The binder covers a surface of HicA, from a Chloroflexota bacterium, where helices meet loops. The loops are rich in aspartate and glutamate, while the helices contribute tyrosines, aliphatic side chains and an arginine.

Target sequence: MSTLARRQKLYGKISNKRCKNVRFKDICALLEMYDWVLDRIARNSHYIYVHQDYEGIVNIPRPHDSPNVKLPYCRNALRAIQEVINDDE

Starting nanobody: DVQLVESGGGLVQAGGSLGLSCAASGTLKRNPNMGWYRQAPGKQREMVATSRINGKTDYADSAKGRFTISRDNAKNTVYLQMNSLKPEDTAVYYCNYIIYRLDRPTTNYWGQGTQVTVSS

The two are predicted to dock like this:
């Protein structure tokens, strides 16, 4: 499967409003496939992502007792990914 | 589509200065990521300077302190001011524009290039 095909499949899964469970590795992989870079791992295992054309950061906490990240963090990551997009669509 | 047109290249003596410009024609939707690259004969194309959407700039080590990238968003134009030029700066300089896409690959647009020749 091409990198683009993997990205679009993962984006479709995570952006679906019926998706209630988003794995830590999946949201991190999605960020990286949209050219976000892990800048540092902060206190309490918070992964801090940056993008060269985004003024803020995206924070993804590594869950301790679950493979899943809390949905508000996933929604924030999706919003940040979308904010970088400068295509007509 | 976006078309990029570089200008300002030419022949200059070592120690001199030269200003490059790149005008984007077509529709720019937001503050794009634009940059300058160069390719000398027999070498790979390399980044010289980038101007990010957020206003931050990055420079290759060989350009730091000598080159300045700037932009005029009203004119859809990016500039490269080159000072203290060296024969090693001789290359074709290319303008680059990046479109980030949600459901398609990121697209890089390139101009035709402008020759910069620095004589000793």
């Amino acid at each position: 499967m091409s990198t683009l095909a993997r990205r679009q499949k993962l984006y479709g899964k995570i952006s679906n409003k019926r998706c209630k469970n988003v794995r830590f590795k999946d949201i991190c992989a999605l960020l990286e496939m949209y050219d976000w870079v892990l800048d540092r791992i902060a206190r309490n295992s918070h992964y801090i992502y940056v993008h060269q054309d985004y003024e803020g950061i995206v924070n993804i906490p590594r869950p301790h007792d679950s493979p899943n990240v809390k949905l508000p963090y996933c929604r924030n990551a999706l919003r940040a990914i979308q904010e970088v997009i400068n295509d007509d669509e | 589509d976006v078309q990029l047109v570089e200008s300002g290249g030419g022949l200059v003596q070592a120690g001199g200065s030269l200003g490059l410009s790149c005008a984007a024609s077509g529709t720019l939707k937001r503050n794009p990521n634009m940059g300058w690259y160069r390719q000398a004969p027999g070498k790979q194309r390399e980044m010289v300077a980038t101007s990010r959407i957020n206003g931050k700039t990055d420079y290759a080590d060989s350009a730091k302190g000598r080159f300045t990238i700037s932009r005029d968003n009203a004119k859809n134009t990016v500039y490269l001011q080159m000072n203290s030029l060296k024969p090693e700066d001789t290359a074709v300089y290319y303008c680059n524009y990046i479109i980030y896409r949600l459901d398609r690959p990121t697209t890089n647009y390139w101009g035709q290039g402008t020759q910069v020749t620095v004589s000793s």

All structures and effects on binding described here are inferred by computation, not observed in experiments. Residues are numbered sequentially along each chain, without an antibody numbering scheme. Each round makes its replacements in the template, the best design so far, and is judged against it.

## Round 1: R104Y

In the binder's CDR3, Arg104 forms salt bridges with target Asp87 and Glu89, and its backbone hydrogen-bonds to Arg7. What does R104Y do?

Prediction: It is strongly disfavored by the calculation, and the variant cannot be placed reliably on HicA. Tyrosine has no positive charge to offer the acidic tail of the target, which probably accounts for the loss.

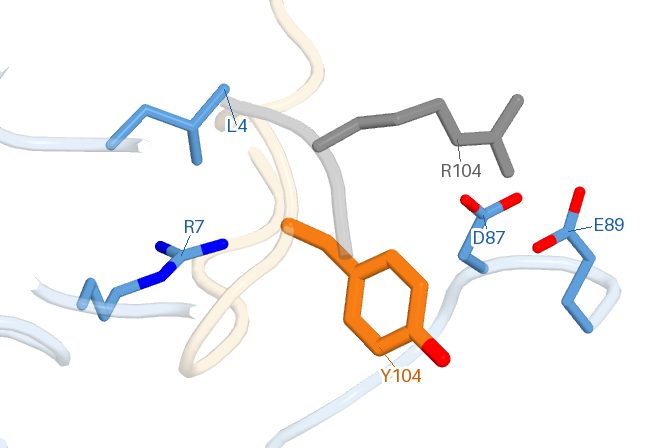
R104Y, laid onto the earlier design's pose, with the old side chain in gray, the new one in orange and target Leu4, Arg7, Asp87 and Glu89 in blue. Here and below, any dashes link polar atoms that lie close in one sampled model; the text follows the consensus of the predictions, so the two can differ.

## Round 2: R101L

Binder Arg101, also in CDR3, lies against target Asp87 in a salt bridge, while its backbone bonds to Arg7. How does R101L fare?

Prediction: The variant underperforms badly in silico, with no dependable binding arrangement. A purely nonpolar side chain is likely a poor neighbor for the Asp87 carboxylate, so arginine stays.

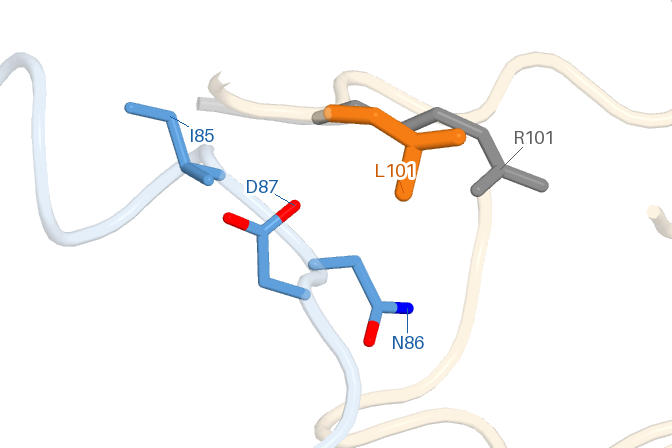
R101L beside target Ile85, Asn86 and Asp87.

## Round 3: N54T

Asn54 in the binder's CDR2 rests against target Glu55. What follows from N54T?

Prediction: This replacement is predicted to impair binding severely and is dropped. No trustworthy complex emerges. Threonine is still polar, but its branch next to the backbone may disturb a turn that asparagine accommodates.

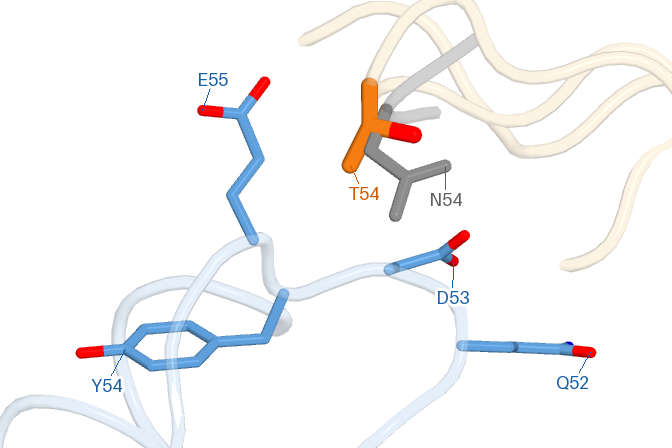
N54T near target Gln52, Asp53, Tyr54 and Glu55.

## Round 4: I53D

Binder Ile53, in CDR2, only grazes target Asp53 and Asn86. What is the effect of I53D?

Prediction: The calculation heavily disfavors it and leaves the binder's position uncertain. A new carboxylate near target Asp53, on an already acidic surface, plausibly brings charge repulsion. The template is unchanged.

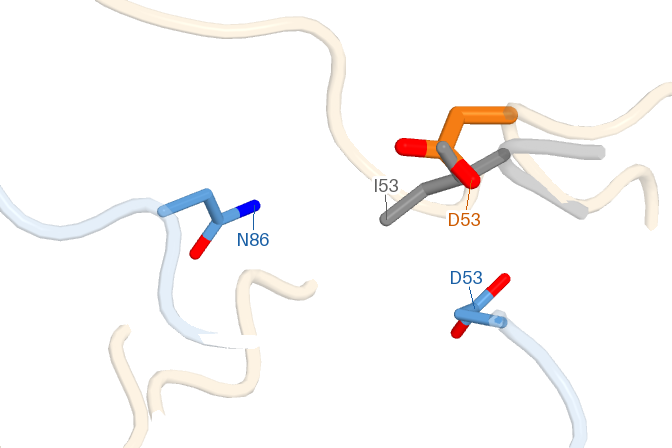
I53D, overlaid on the earlier design's pose, with target Asp53 and Asn86.

## Round 5: Y100F and R101Y

In the binder's CDR3, Tyr100 contacts target His51, Asp53, Val84 and Ile85, hydrogen-bonds to Gln52 and Asp53, and pairs its backbone with Asn86 and Asp87. Its neighbor Arg101 bridges to target Asp87. What happens when Y100F comes with R101Y?

Prediction: The pair underperforms by a wide margin in silico, yields no reliable complex and is discarded. Losing the hydroxyl at 100 or exchanging the charge at 101 for a ring could each be responsible.

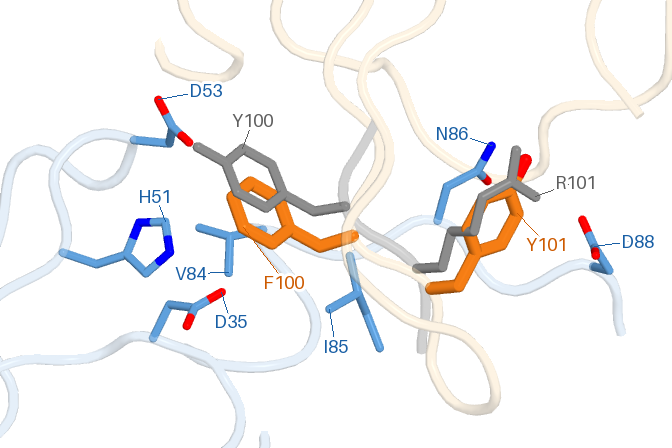
Y100F and R101Y among target Asp35, His51, Asp53, Val84, Ile85, Asn86 and Asp88.

## Round 6: R52H

Arg52 of the binder's CDR2 makes only glancing contact with target Gln52 and Asp53. How does R52H compare?

Prediction: Binding is predicted to be greatly impaired, and no clear docking position is found. The sparse contacts do not explain this, though the shorter, mostly neutral histidine may give up longer-range attraction to the acidic surface. Arg52 stays.

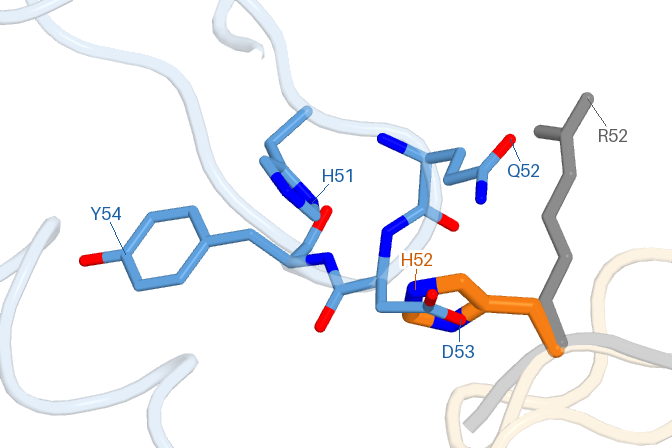
R52H, superimposed on the earlier design's pose, with target His51, Gln52, Asp53 and Tyr54.

## Round 7: D58N and Y100R

Binder Asp58, in CDR2, has no lasting contact with HicA, whereas Tyr100 sits between the target's His51 to Asp53 loop and its Val84 to Asp87 stretch. What do D58N and Y100R do together?

Prediction: This variant outperforms the template in silico, and both replacements are carried forward. Asn58 hydrogen-bonds to the backbone of target Gln52. Arg100 forms salt bridges with target Asp35 and Asp53 and a hydrogen bond with His51, keeping the backbone pairing and the contact with Val84 and Ile85. In CDR1, binder Arg30 gains a salt bridge to target Asp87, while Lys29 leaves Asp88.

Both replacements make the binder more positive, which likely suits these acidic loops, and arginine's long stem can still lie against nonpolar groups. Neither replacement can be credited alone.

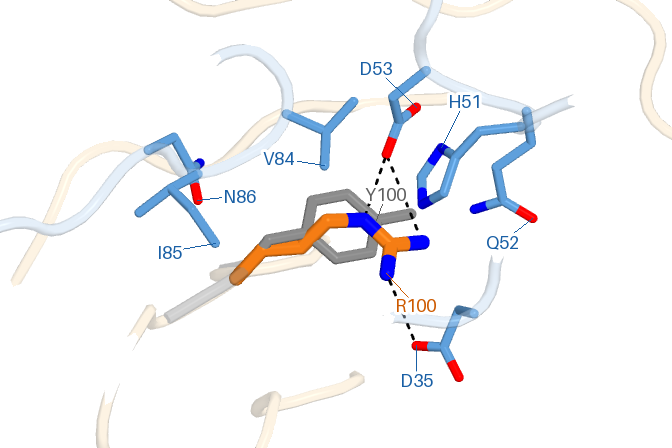
Y100R with target Asp35, His51, Gln52, Asp53, Val84, Ile85 and Asn86.

## Round 8: I99V and R101N

Binder Ile99 and Arg101 both lean on target Asp87, with the arginine adding its salt bridge and a backbone bond to Arg7. What comes of I99V with R101N?

Prediction: The calculation has no real preference, so the template stands. Val99 and Asn101 still touch Asp87, but the salt bridge and the Arg7 bond disappear, while binder Asn33 gains a hydrogen bond to target Asp53. Set beside R101L, this suggests that polarity matters more than charge at 101, although the template differs and the second replacement clouds the comparison.

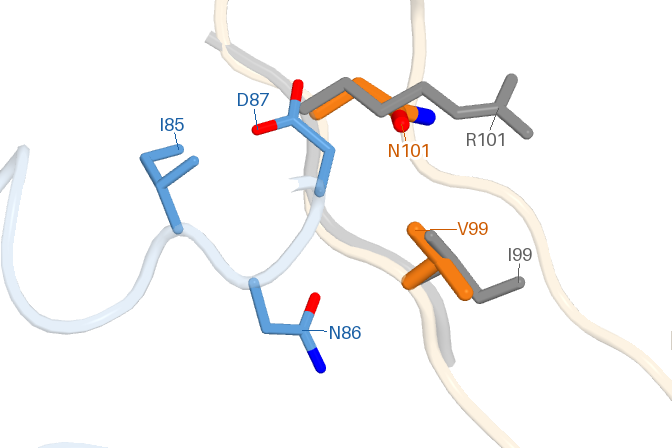
R101N and I99V alongside target Ile85, Asn86 and Asp87.

## Round 9: N96F and L102N

In the binder's CDR3, Asn96 has no stable target partner. Leu102 nestles against target Tyr11, Tyr34 and Ile85, with backbone bonds to Arg7, Gln8 and Tyr34. How does N96F plus L102N perform?

Prediction: The combination is sharply disfavored by the calculation, gives no credible placement and is set aside. Asparagine probably suits the hydrophobic patch poorly, but a bulky phenylalanine at the base of CDR3 could also distort the loop.

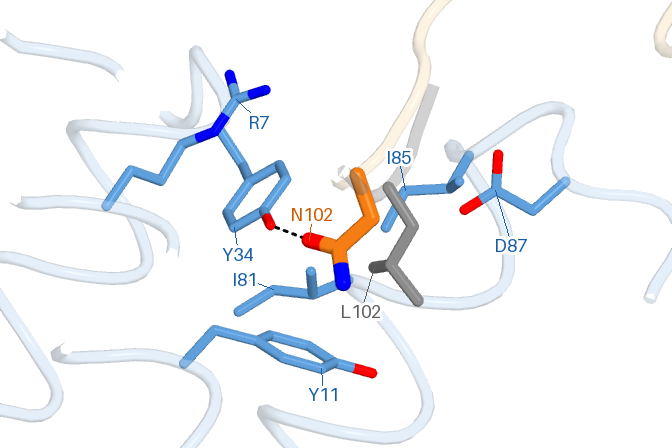
L102N amid target Arg7, Tyr11, Tyr34, Ile81, Ile85 and Asp87.

## Round 10: T106H

Binder Thr106, late in CDR3, just brushes target Asp35. What does T106H change?

Prediction: It underperforms in silico and is not kept. His106 hydrogen-bonds to target Arg7 and rests on Tyr34, but binder Arg30 loses its salt bridge to Asp87, and binder Asn33 and Ile98 lose contacts with Asn86. The ring may win its local contacts at the expense of the fit elsewhere.

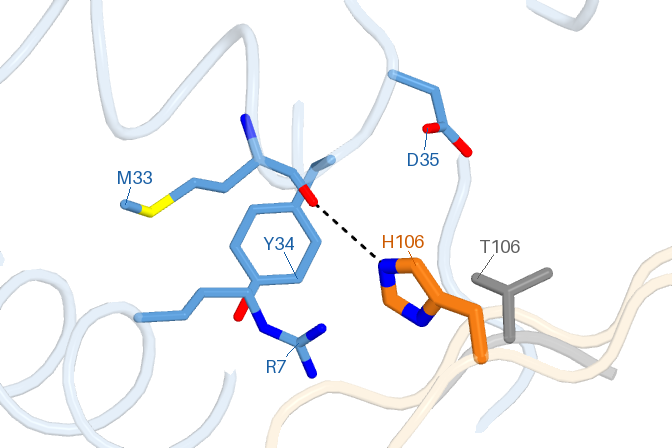
T106H near target Arg7, Met33, Tyr34 and Asp35.

## Round 11: D103S

Asp103 in the binder's CDR3 has only faint contact with target Leu4, Arg7 and Gln8. Where does D103S lead?

Prediction: Binding is predicted to stay about the same, and the template keeps aspartate. Ser103 makes a backbone hydrogen bond to target Glu89, but a bond to the presumably mobile end of the chain may be worth little.

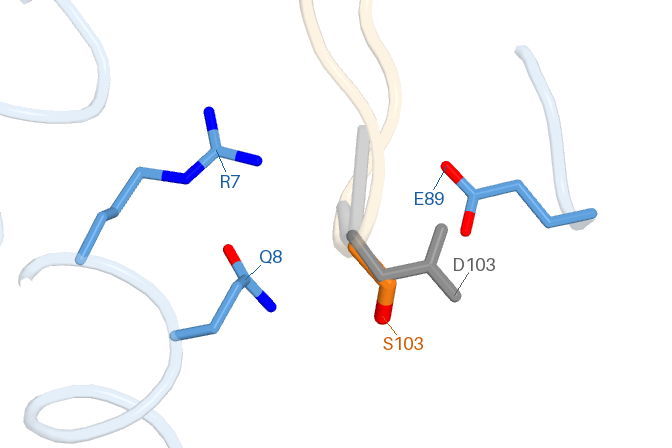
D103S with target Arg7, Gln8 and Glu89.

## Round 12: L102I

Binder Leu102 occupies the patch formed by target Tyr11, Tyr34 and Ile85. What happens when L102I moves the branch of its side chain?

Prediction: The replacement is favored by the calculation and enters the template. Ile102 keeps the same partners, including the backbone bonds. Elsewhere, binder Asn33, Arg52 and Asn58 gain contacts with target Val84, Glu83 and Tyr54, respectively, while binder Arg30 and Arg100 lose bonds to Asp87. Isoleucine may seat the binder a little differently while preserving the hydrophobic fit, though its own contacts do not explain the gain.

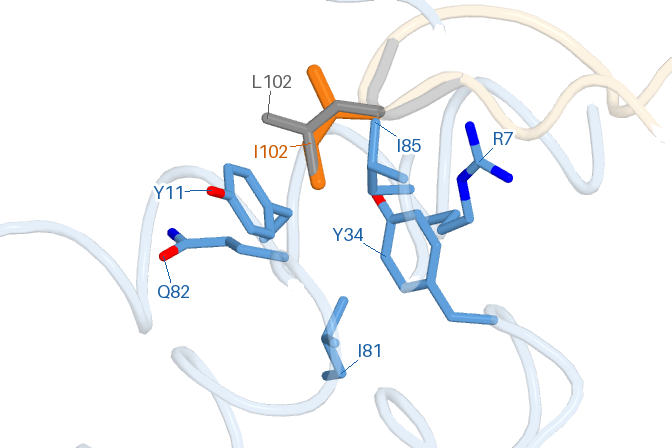
L102I among target Arg7, Tyr11, Tyr34, Ile81, Gln82 and Ile85.

## Round 13: I98L

Binder Ile98, early in CDR3, lightly touches target Asp53 and Asn86. How does I98L turn out?

Prediction: It is predicted to impair binding greatly, so isoleucine remains. Leu98 only skims Asn86, and binder Asn33, Thr50 and Asn58 lose contacts with target Val84, Gln52 and Tyr54, respectively. These scattered losses suggest that Ile98 helps support the shape of the binding face.

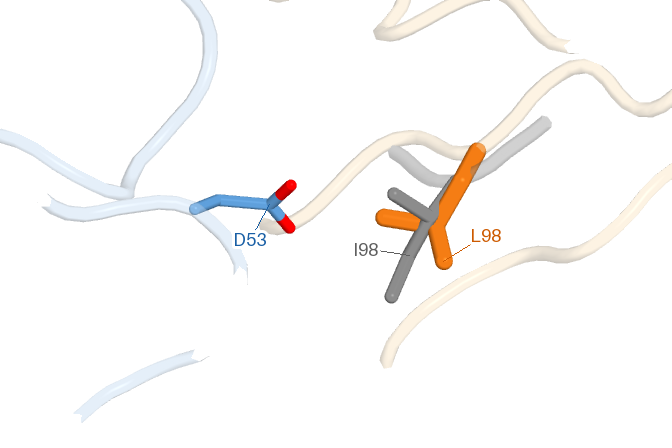
I98L beside target Asp53.

## Round 14: I53S

In the current template, binder Ile53 has no persistent contact with HicA. What is the result of I53S?

Prediction: The variant far outperforms the template in silico and takes its place. Ser53 hydrogen-bonds to target Asn86. A small, neutral hydroxyl probably turns an idle hydrophobic position into a useful polar one, without the negative charge that aspartate brings in round 4.

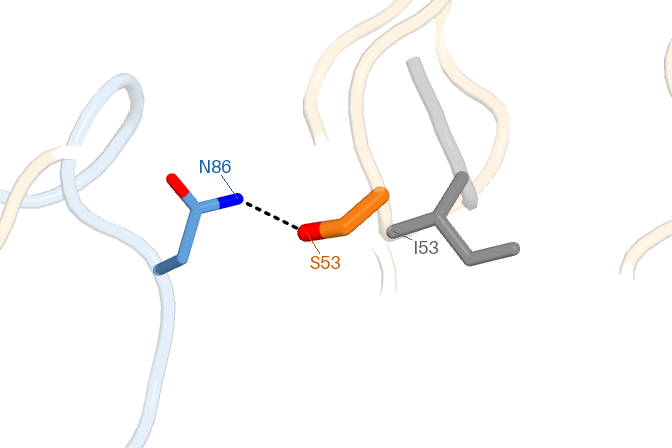
I53S next to target Asn86.

## Round 15: I98F

Binder Ile98 now sits at the fringe of target Asp35, Asp53 and Asn86. What does an aromatic ring do here, in I98F?

Prediction: The calculation strongly disfavors it, and the template holds. Phe98 itself hardly engages the target. Binder Thr50 lets go of target Gln52, and binder Arg52 loses its bond to the Asp53 backbone. New contacts, including a salt bridge from binder Lys56 to target Glu83, do not compensate. As with leucine, a different shape at 98 seems to unsettle CDR2.

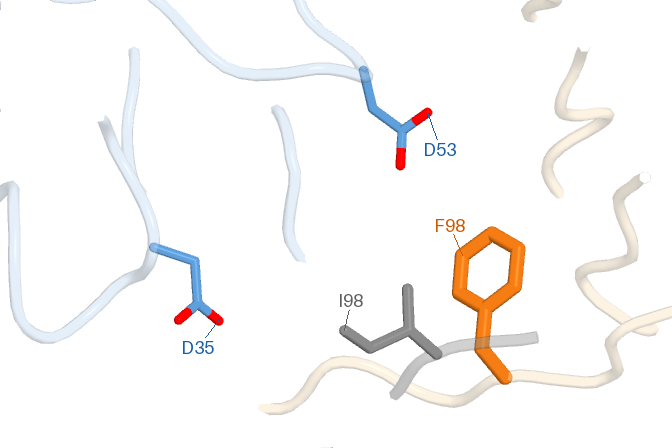
I98F with target Asp35 and Asp53.

## Round 16: D103L

In this template, binder Asp103 hydrogen-bonds to target Gln8. How does the design respond to D103L?

Prediction: It underperforms severely in silico, and aspartate is retained. Leu103 bonds to Gln8 only through its backbone. Despite some gains elsewhere, binder Met47 and Thr50 lose their close fit to target Gln52. Since serine is tolerated in an earlier template, this position probably prefers a small or polar side chain.

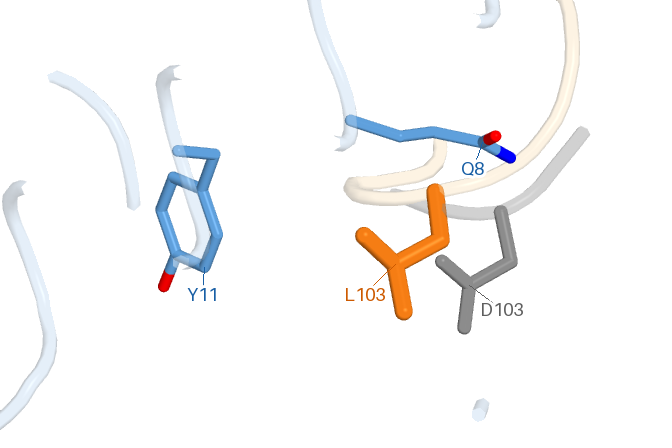
D103L near target Gln8 and Tyr11.

## Round 17: T50I

Thr50 in the binder's CDR2 fits against target Gln52 and Asp53 and hydrogen-bonds to the Gln52 backbone. What does T50I bring?

Prediction: A large impairment of binding is predicted, so threonine stays. Ile50 retains only the Asp53 contact, and binder Met47 and Arg52 also lose contacts. Isoleucine is branched like threonine but is larger and lacks the hydroxyl, which likely anchors this target loop.

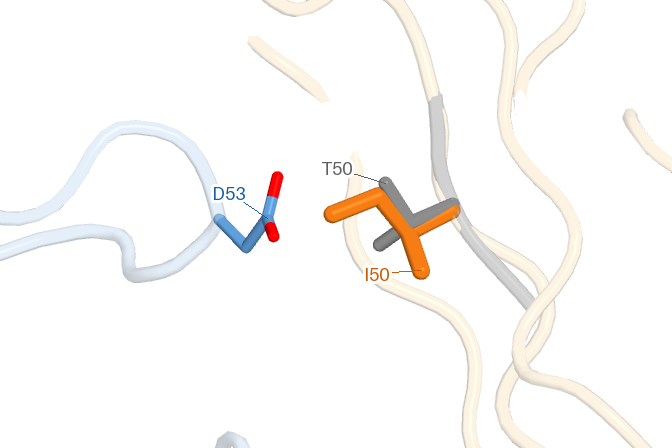
T50I, with the old binder laid onto the new pose, beside target Asp53.

## The resulting design

The best design overall is the template from round 14, carrying I53S, D58N, Y100R and L102I. It far outperforms the starting nanobody in silico, and its interface is modelled with confidence.

Final sequence: DVQLVESGGGLVQAGGSLGLSCAASGTLKRNPNMGWYRQAPGKQREMVATSRSNGKTNYADSAKGRFTISRDNAKNTVYLQMNSLKPEDTAVYYCNYIIRRIDRPTTNYWGQGTQVTVSS

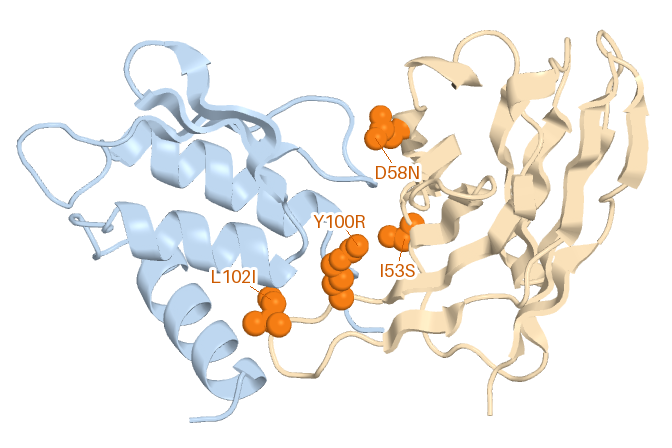
The whole final complex, with the target in pale blue, the binder in pale orange and the side chains that differ from the start as orange spheres.

## What HicA wants from a binder

The predictions favor positive charge facing the acidic residues. Binder Arg100 pairs with target Asp35 and Asp53, Arg52 with Glu83, and Arg30 with Asp88. Arginine is also preferred to tyrosine at binder position 104, although its starting salt bridges are absent from the final model. The target's Tyr11 and Ile85 call for a hydrophobic partner at binder position 102, where isoleucine is favored over leucine.

In CDR2, the predictions favor small, neutral hydrogen-bonding groups: Ser53 for target Asn86, and Thr50 and Asn58 for the Gln52 backbone, with Asn58 tested only alongside Arg100. They also favor keeping binder Asn54 and Ile98, whose shapes seem to matter despite little direct contact.

The changes to avoid, by these calculations, are negative charge at binder position 53, histidine at 52 or 106, and nonpolar replacements at 50, 101 or 103.